The target is a dinitrogenase iron-molybdenum cofactor biosynthesis domain-containing protein.

Target sequence: MIIAFASKNHLGLNSDIGSDIVNSEYITVAEVEDGKLKKVKNVENIFYNDQKLNAKDFVDFISKTNAEIFVVMNISEEIKAELLKNNISVKLVTLGRIADILKSF

Starting binder, a nanobody numbered sequentially along its chain: QVQLQESGGGLVQPGGSLRLSCAASGFTFSFHLMYWVRQAPEKGLEWVSTIDGDGTQTYYKDSVKGRFTVSRDNAKNTLYLQMNSLKPEDAAQYYCATDGNDMHGEGYRGQGTQVTVSS

Folding the sequences together gives this model.
């Protein structure tokens, strides 16, 4: 299972979850298999501070991570719907460390 | 089982250099972010540097930018920190760290190596 997190920084699982796409400097990508953390990487979020974010461009970007789930605090219904069309579910969470959020999986 | 072993610490004068090494085993080294953190007496752990799995992205605490260089050799499962122009405030126990295979824990760090900077 591959999970993409909107992420405030580049500290992998020690990063805090991002409030929304444009306020998240990174995407933290975690691969989990058989209850174990197999791989963690950061991707620079090309939409950080992007005033013209559109749903299809974001979905194309996230699809390159092969994520099945996108995790964030807030997301527009338009972007959420476009992610779902591409088999990427959205999990909405509250403020916290990505490591702690992973405990819910 | 994840194992991390730091080495290369020592005593240097201000302006001196040290190169730290971290030998890693028990996980697929190239798949994981690696970190350097440090702890001075009576202080919490302080992040110093991050390097991604293939070594193409590096990040530094502002106070060490231009003086420290993080690198890795994935063929040798080894992480490095080149520390130049050392200052008294850099004196600390230095640890390498990773999330390893544990998705629910606090990750892993080694026993650390001591860096002392004194005139």
């Amino acid at each position: 299972m591959i999970i993409a997190f909107a992420s405030k920084n580049h500290l992998g699982l020690n990063s805090d979850i991002g409030s929304d796409i444009v306020n998240s400097e990174y995407i933290t990508v975690a691969e989990v298999e058989d209850g174990k953390l197999k791989k963690v990487k950061n991707v620079e979020n090309i939409f950080y501070n992007d005033q013209k974010l559109n749903a299809k461009d974001f979905v194309d970007f996230i699809s390159k991570t092969n994520a099945e789930i996108f995790v964030v605090m807030n997301i527009s219904e338009e972007i959420k719907a476009e992610l779902l069309k591409n088999n990427i579910s959205v999990k909405l969470v509250t403020l916290g460390r990505i490591a702690d959020i992973l405990k819910s999986f | 089982q994840v194992q991390l072993q730091e080495s290369g610490g020592g005593l240097v004068q201000p302006g001196g250099s040290l190169r730290l090494s971290c030998a890693a085993s028990g996980f697929t080294f190239s798949f994981h972010l690696m970190y350097w953190v440090r702890q001075a007496p009576e202080k919490g752990l302080e992040w110093v540097s991050t390097i991604d799995g293939d070594g193409t992205q590096t990040y530094y605490k502002d106070s060490v930018k231009g003086r420290f260089t993080v690198s890795r050799d994935n063929a040798k499962n080894t992480l490095y920190l080149q520390m130049n122009s050392l200052k008294p405030e850099d004196a600390a126990q230095y640890y390498c760290a990773t999330d390893g295979n544990d998705m629910h824990g606090e990750g892993y760090r080694g026993q650390g190596t001591q860096v002392t900077v004194s005139s």

All structures and binding outcomes described here are computed, not measured.

What verdict would you give the binder substitutions histidine 32 to tryptophan and methionine 103 to valine for binding the target?

Result: Unfavourable; predicted binding goes down, and the starting design remains the incumbent. In that design, His32 in CDR1 hydrogen-bonds to the backbone of target Lys38 and rests on Lys39, while binder Met103 in CDR3 nestles among target Val32, Gly35, Lys36, Leu37 and Leu102. The variant cannot be placed reliably. Valine may be too short for this largely nonpolar pocket, but either substitution could be responsible.

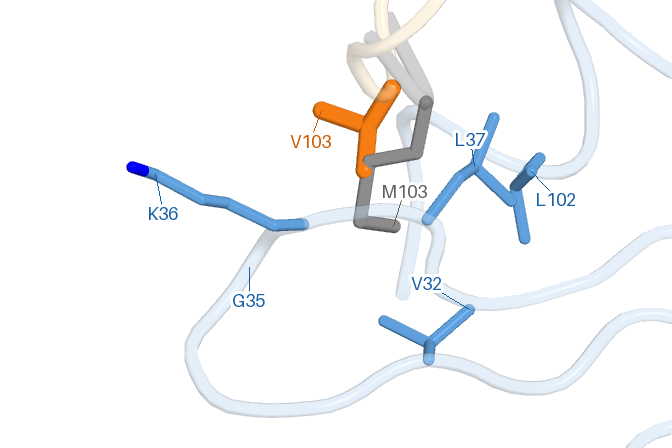
Methionine 103 to valine near target Val32, Leu37 and Leu102, with the old side chain gray, the new one orange and target residues blue. Throughout, dashed lines are the polar contacts of just the one model drawn; only those that persist from model to model count as bonds in the text.

Would glycine 100 to methionine with methionine 103 to histidine help or hurt the interaction with the target?

Result: Hurt, according to the prediction. Binder Gly100 in CDR3 only grazes target Leu37, and no dependable pose emerges for the variant. A side chain at 100 might crowd the loop, and polar histidine may be a poor match for methionine's pocket.

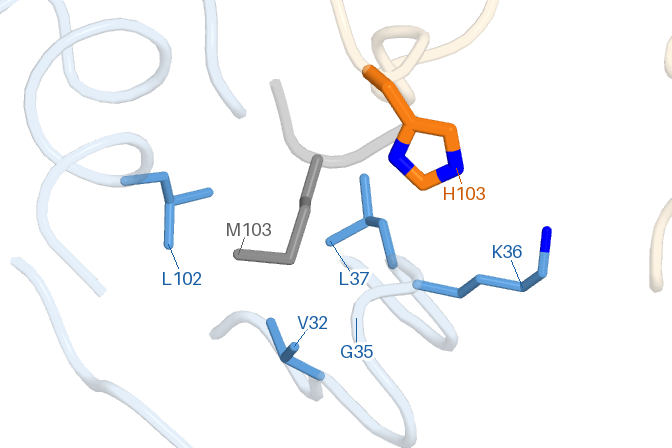
Methionine 103 to histidine, laid onto the incumbent's pose, with target Val32, Leu37 and Leu102.

Assuming a variant with leucine 33 to phenylalanine and threonine 50 to arginine were built, would it beat the incumbent at binding the target?

Result: Probably not; it is predicted to fall short. Binder Leu33 in CDR1 lies against target Asn42, and binder Thr50 in CDR2 hydrogen-bonds to target His10. Both replacements are bulkier and may not fit, though the variant's placement is too uncertain to show this.

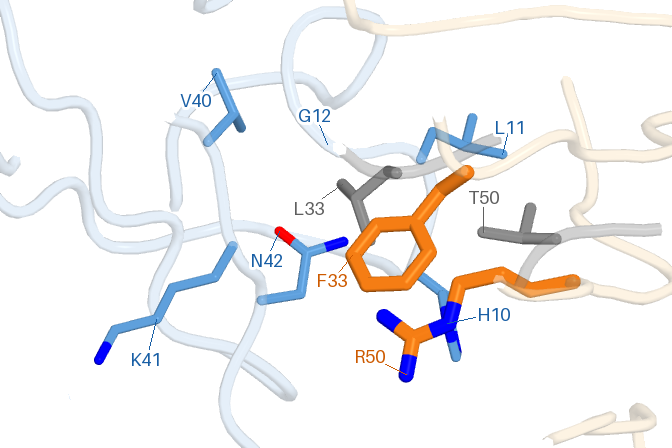
Leucine 33 to phenylalanine and threonine 50 to arginine, with target residues including His10 and Asn42.

Does tyrosine 35 to threonine with aspartate 102 to glycine strengthen how the binder holds onto the target?

Result: No, modelled binding gets weaker. Binder Tyr35 leans on target Leu11 and hydrogen-bonds to the backbone of Leu11 and Gly12, whereas binder Asp102 merely brushes target Leu13 and Leu37. The new contacts are unresolved, but threonine probably lacks tyrosine's reach, and glycine may loosen CDR3.

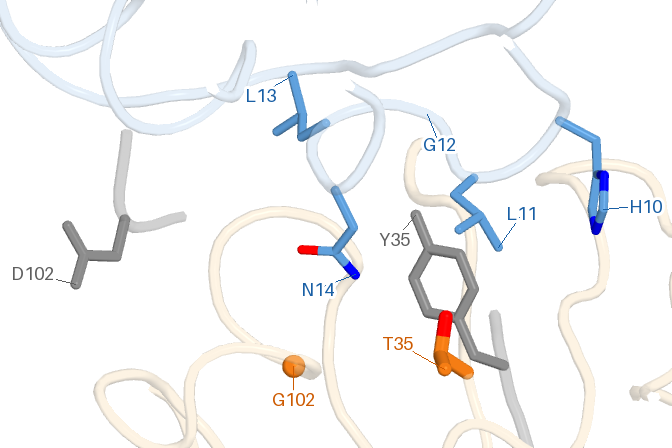
Tyrosine 35 to threonine and aspartate 102 to glycine, with target His10 through Asn14.

Is binding to the target enhanced by the variant with asparagine 101 to aspartate and aspartate 102 to tryptophan?

Result: Yes, predicted binding is enhanced, and both substitutions enter the incumbent. The pose shifts, and binder Trp102 settles against target Leu11 and Asn14, with a backbone hydrogen bond to the latter. Binder Gly100 also bonds to target Asn14, and binder Glu106 forms a salt bridge with target Lys103.

These gains seem to outweigh several costs. Binder residue 101 loses its backbone pairing with target Leu37 and now sits near the like charge of target Asp100. Binder His32, Leu33 and Met103 lose their packing against target Lys39, Asn42 and Val32, respectively. Neither substitution can be credited alone.

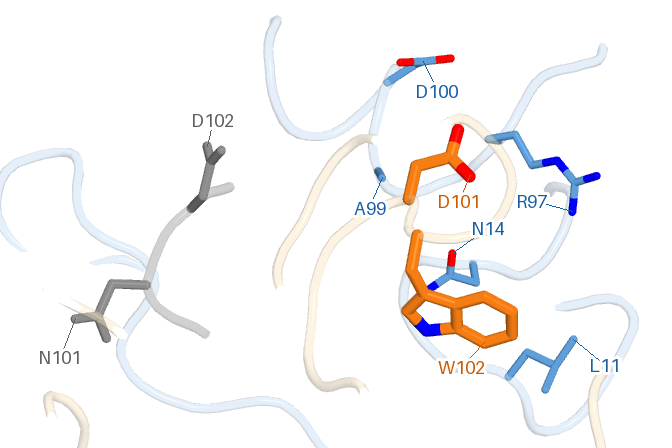
Asparagine 101 to aspartate and aspartate 102 to tryptophan, the old binder laid onto the new pose, with target Leu11, Asn14 and Asp100.

If the binder carried tyrosine 59 to threonine and aspartate 99 to phenylalanine, would its binding to the target get stronger?

Result: No, it is expected to weaken greatly. Binder Tyr59 in CDR2 rests against target His10 and Tyr26, and binder Asp99 in CDR3 against target Leu37. With no trustworthy pose for the variant, lost aromatic packing at 59 and crowding at 99 are both plausible causes.

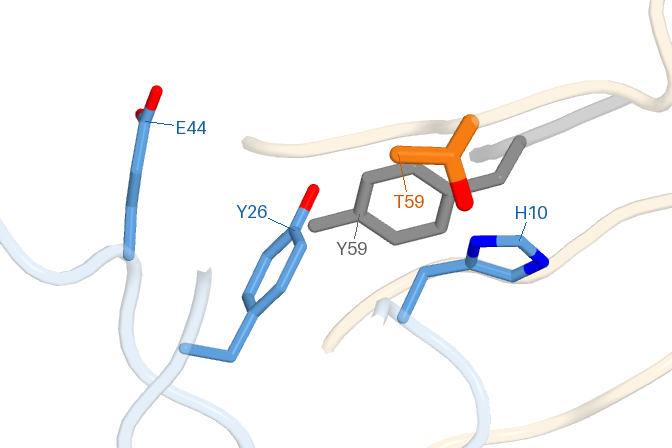
Tyrosine 59 to threonine, with target His10, Tyr26 and Glu44.

What verdict would you give phenylalanine 31 to glutamine with threonine 50 to leucine for binding the target?

Result: Strongly unfavourable; predicted binding goes far down. Binder Phe31 in CDR1 lies along target Lys39 and pairs backbones with Val40, while binder Thr50 touches and hydrogen-bonds to target His10. The variant finds no convincing placement. Glutamine may cover the lysine's hydrocarbon stem less well, and leucine has no hydroxyl to offer the histidine.

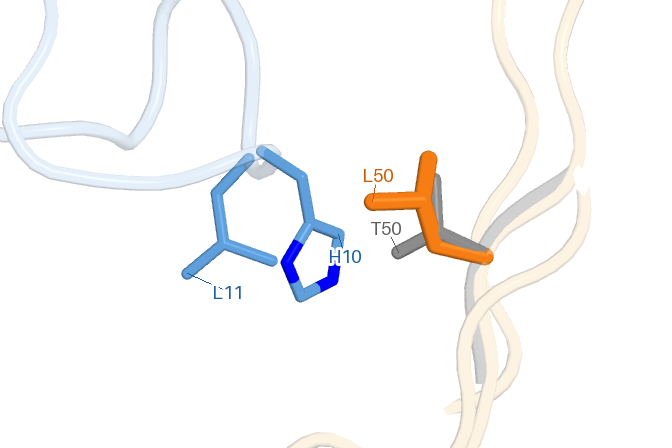
Threonine 50 to leucine, laid onto the incumbent's pose, with target His10 and Leu11.

Would histidine 32 to phenylalanine with histidine 104 to glutamate help or hurt the interaction with the target?

Result: Help, by the prediction, and both are carried forward. Binder residue 32 trades its hydrogen bond to the backbone of target Lys38 for broad packing along the strand from Leu37 to Val40, which plausibly suits a nonpolar ring. In CDR3, His104 rests on target Arg97, whereas Glu104 has no steady partner in this model.

Elsewhere, binder Tyr35 and Asp99 gain hydrogen bonds to the backbone of target Gly12 and Leu13, respectively, while binder Thr50, Asp99 and Trp102 give up some contact. The improvement belongs to the pair.

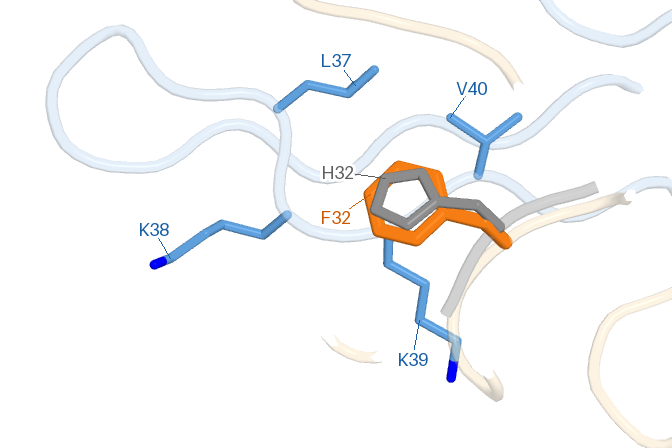
Histidine 32 to phenylalanine, with target Leu37, Lys38, Lys39 and Val40.

Assuming a variant with leucine 33 to threonine and tryptophan 102 to phenylalanine were built, would it beat the incumbent at binding the target?

Result: Probably not; it is predicted to fall far short. In the incumbent, Leu33 again meets target Asn42, and binder Trp102 now lies among target Val32, Leu37, Leu102 and Lys103, overlapping the site first held by binder Met103. Smaller side chains may leave gaps at both places, but there is no reliable pose to confirm it.

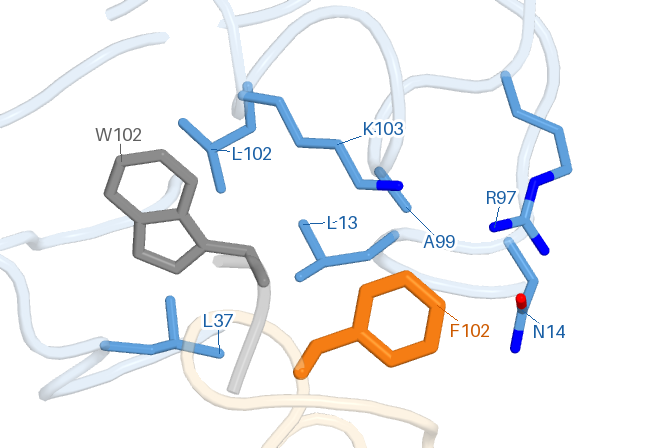
Tryptophan 102 to phenylalanine, laid onto the incumbent's pose, with target residues including Leu37, Leu102 and Lys103.

Does tyrosine 35 to alanine with tryptophan 102 to leucine strengthen how the binder holds onto the target?

Result: No, computed binding gets much weaker. Binder Ala35 keeps none of tyrosine's contacts with target Leu11 and Gly12, and binder Thr50 loses its bond to target His10. The new leucine sits against target Leu13, away from tryptophan's site. Binder Met103 regains target Leu37 and Leu102, apparently too little compensation.

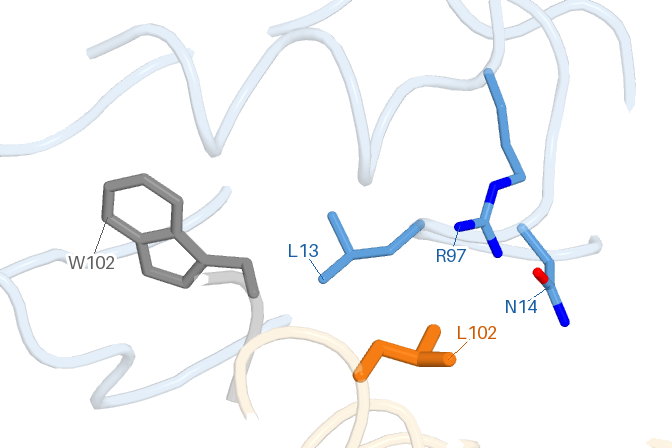
Tryptophan 102 to leucine, the old binder laid onto the new pose, with target Leu13, Asn14 and Arg97.

Is binding to the target enhanced by the variant with tyrosine 35 to alanine and glycine 105 to threonine?

Result: No, predicted binding is diminished. Binder Gly105 skims target Arg97 and Lys103, and threonine makes no lasting contact there, although binder Asp101 now touches target Ala99. Binder Ala35 again lets go of target Leu11 and Gly12, and the bond from binder Thr50 to target His10 again disappears. The repetition suggests that tyrosine steadies the binder against this whole loop.

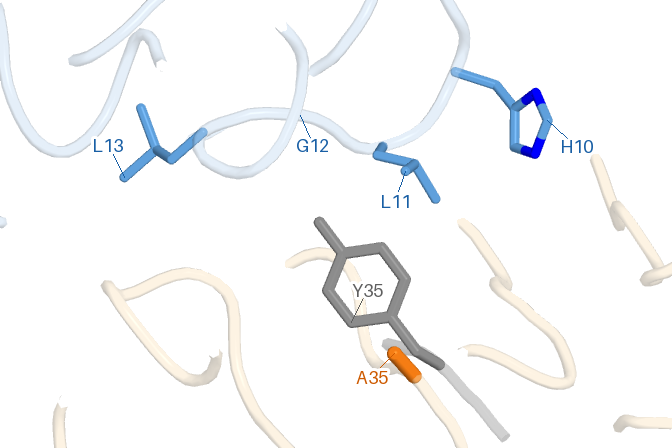
Tyrosine 35 to alanine, with target His10 through Leu13.

If the binder carried tryptophan 102 to aspartate, would its binding to the target get stronger?

Result: Yes, it is expected to get stronger, and this return to the starting residue joins the incumbent. Binder Asp102 gives up tryptophan's packing and only brushes target Leu13 and Leu37. However, binder Asp101 now pairs backbones with target Leu37, and binder Gln57 hydrogen-bonds to both the backbone and side chain of target Asn42, though binder Asp99 leaves target Val40. The benefit is probably indirect: without the bulky ring, CDR3 may seat better, with binder Met103 filling the pocket.

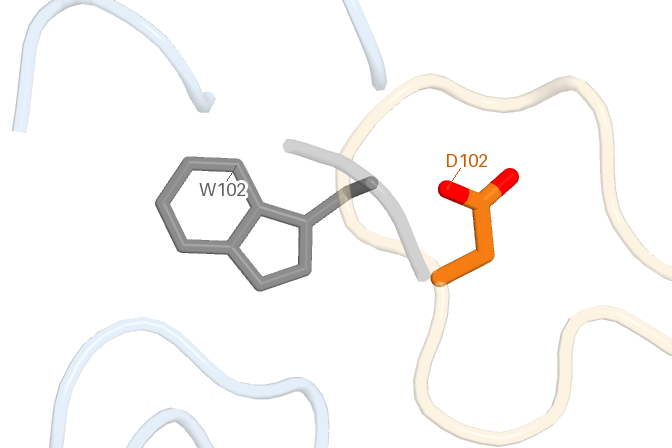
Tryptophan 102 to aspartate, the old binder laid onto the new pose, with no target residue near enough to draw.

What verdict would you give phenylalanine 31 to tyrosine with aspartate 99 to tyrosine for binding the target?

Result: Strongly unfavourable; modelled binding drops sharply. Binder Tyr31 preserves the contacts with target Lys39 and Val40. Binder Tyr99 exchanges aspartate's bond to the backbone of target Leu13 for bonds to Asn14 and Arg97. Meanwhile, binder Leu33, Tyr35 and Thr50 lose interactions with target Asn42, Gly12 and His10, respectively, suggesting that a large ring at 99 makes its contacts at its neighbours' expense.

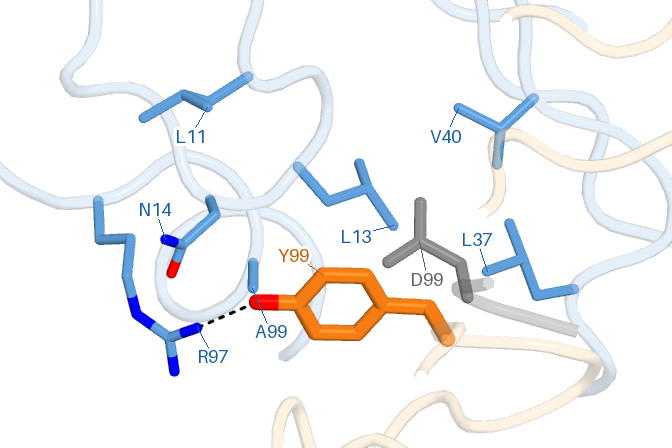
Aspartate 99 to tyrosine, with target residues including Leu13, Asn14 and Arg97.

Would aspartate 101 to isoleucine help or hurt the interaction with the target?

Result: Hurt, and badly, in the prediction. The backbone pairing with target Leu37 survives, but binder Gln57 and Tyr59 lose their hydrogen bonds to target Asn42. The local contacts do not explain so large a drop; aspartate's negative charge may suit this lysine-rich target strand.

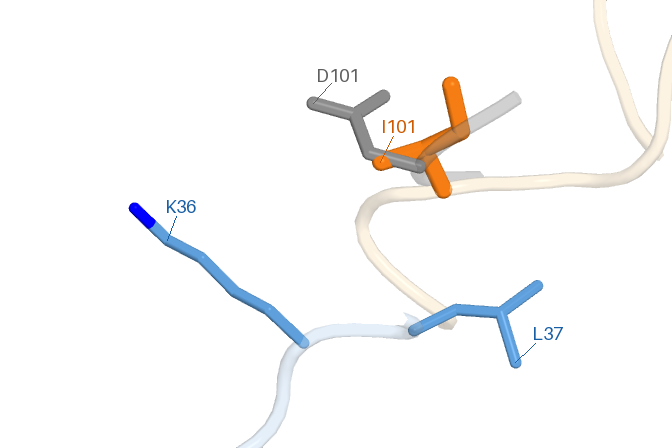
Aspartate 101 to isoleucine, with target Lys36 and Leu37.

Assuming a variant with glutamine 57 to tyrosine and methionine 103 to aspartate were built, would it beat the incumbent at binding the target?

Result: Probably not; its computed binding falls short. Binder Tyr57 in CDR2 forfeits glutamine's bonds to target Asn42 and scarcely reaches Glu44. Binder Asp103 leaves the pocket, presumably because burying a charge is costly, and makes only a backbone hydrogen bond to target Lys103. The incumbent's salt bridge from Glu104 to that lysine is also lost.

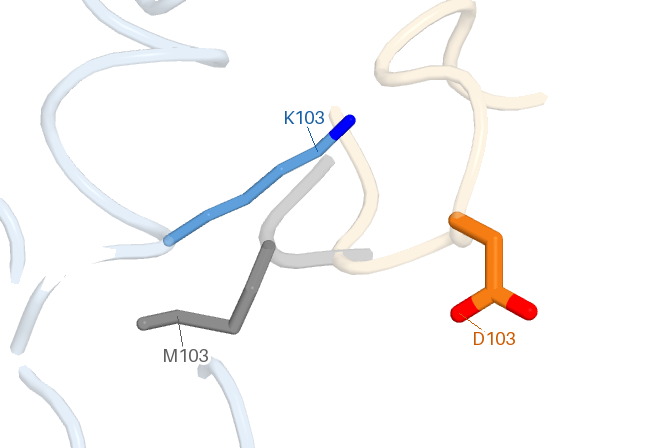
Methionine 103 to aspartate, the old binder laid onto the new pose, with target Lys103.

Does tyrosine 59 to tryptophan with aspartate 101 to lysine strengthen how the binder holds onto the target?

Result: No, predicted binding gets far weaker. Binder Trp59 still covers target His10 and Tyr26 and bonds to the latter, but lacks tyrosine's hydrogen bonds to target Asn42 and Glu44. Binder Lys101 keeps the backbone pairing with target Leu37, though nearby target lysines may repel it. Binder Gln57, Met103 and Glu104 lose interactions too.

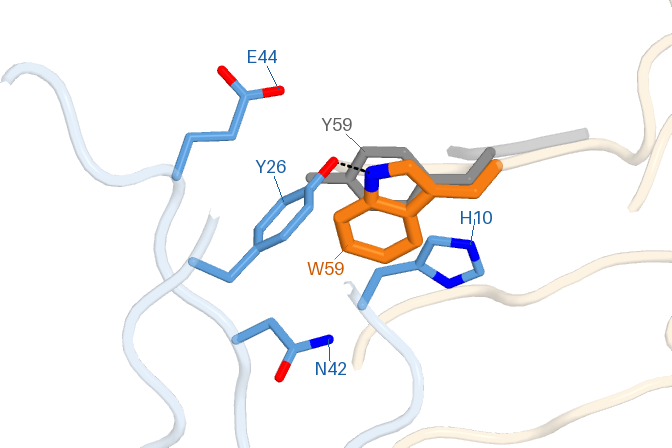
Tyrosine 59 to tryptophan, with target His10, Tyr26, Asn42 and Glu44.

Is binding to the target enhanced by the methionine 103 to tyrosine variant?

Result: No, modelled binding is diminished. Like aspartate, binder Tyr103 replaces all the pocket packing with a backbone hydrogen bond to target Lys103. Binder Gln57 and Tyr59 also lose their bonds to target Asn42. This lone substitution suggests that the pocket takes a slender, flexible chain more readily than a rigid ring.

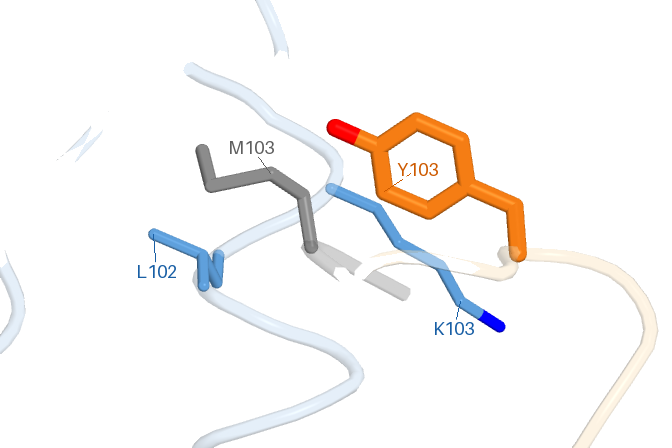
Methionine 103 to tyrosine, the old binder laid onto the new pose, with target Leu102 and Lys103.

If the binder carried phenylalanine 31 to aspartate and leucine 33 to glutamine, would its binding to the target get stronger?

Result: No, it is expected to weaken severely. Binder Phe31 and Leu33 present nonpolar surfaces to target Lys39 and Asn42. The variant has no credible pose, so one can only infer that any attraction between aspartate and the lysine fails to make up for lost packing.

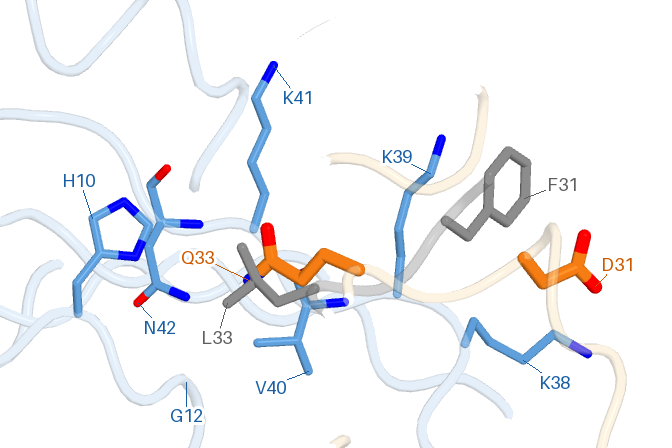
Phenylalanine 31 to aspartate and leucine 33 to glutamine, with target residues including Lys39, Val40 and Asn42.

What verdict would you give leucine 33 to tyrosine with methionine 103 to tryptophan for binding the target?

Result: Strongly unfavourable; predicted binding falls steeply. Large rings replace binder Leu33, beside target Asn42, and binder Met103, among target Val32, Leu37 and Leu102. Crowding at either site is plausible, although the variant's position cannot be settled.

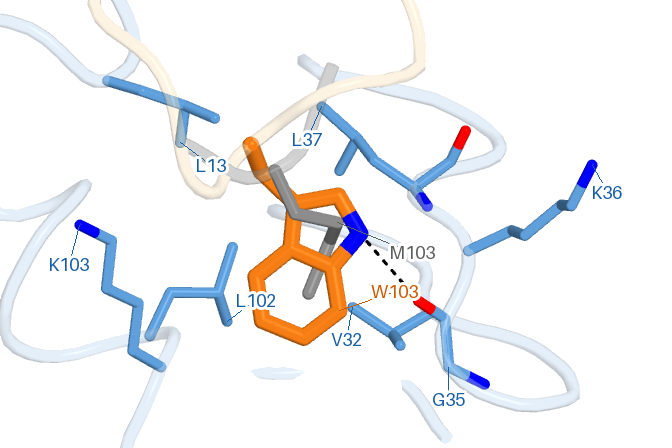
Methionine 103 to tryptophan, with target residues including Val32, Leu37 and Leu102.

The best design overall is the last incumbent, which differs from the start by histidine 32 to phenylalanine, asparagine 101 to aspartate and histidine 104 to glutamate. Its predicted binding is far better than the starting design's, and its interface is modelled with confidence.

Final sequence: QVQLQESGGGLVQPGGSLRLSCAASGFTFSFFLMYWVRQAPEKGLEWVSTIDGDGTQTYYKDSVKGRFTVSRDNAKNTLYLQMNSLKPEDAAQYYCATDGDDMEGEGYRGQGTQVTVSS

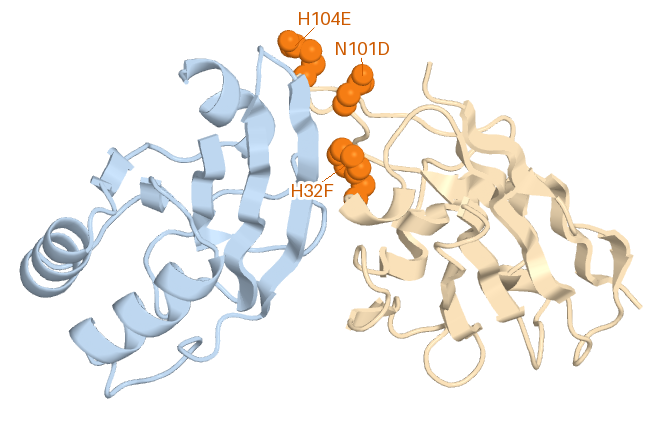
The whole final complex, target pale blue and binder pale orange, with side chains that differ from the start as orange spheres.

The predictions favour a binder that holds three parts of this target together, though many preferences rest on paired substitutions. Along the target strands from Lys36 to Glu44, they favour nonpolar packing from binder Phe31, Phe32 and Leu33, hydrogen bonds from Gln57 and Tyr59, and aspartate at 101. At the target loop from His10 to Leu13, they favour the aromatic surfaces of binder Tyr35, Trp47 and Tyr59, with hydrogen bonds from Tyr35 and the compact Thr50 and Asp99. In the pocket lined by target Val32, Leu37 and Leu102, they favour the binder's flexible, nonpolar Met103, with acidic Glu104 pairing with target Lys103 next door.

On the binder, the predictions argue against bulk at 33, 50 or 99, polar replacements at 31 or 33, shortening Tyr35, replacing Tyr59, isoleucine or lysine at 101, and short, charged or aromatic residues at 103. With the other retained substitutions in place, they prefer aspartate to tryptophan at 102, even though tryptophan itself touches more of the target.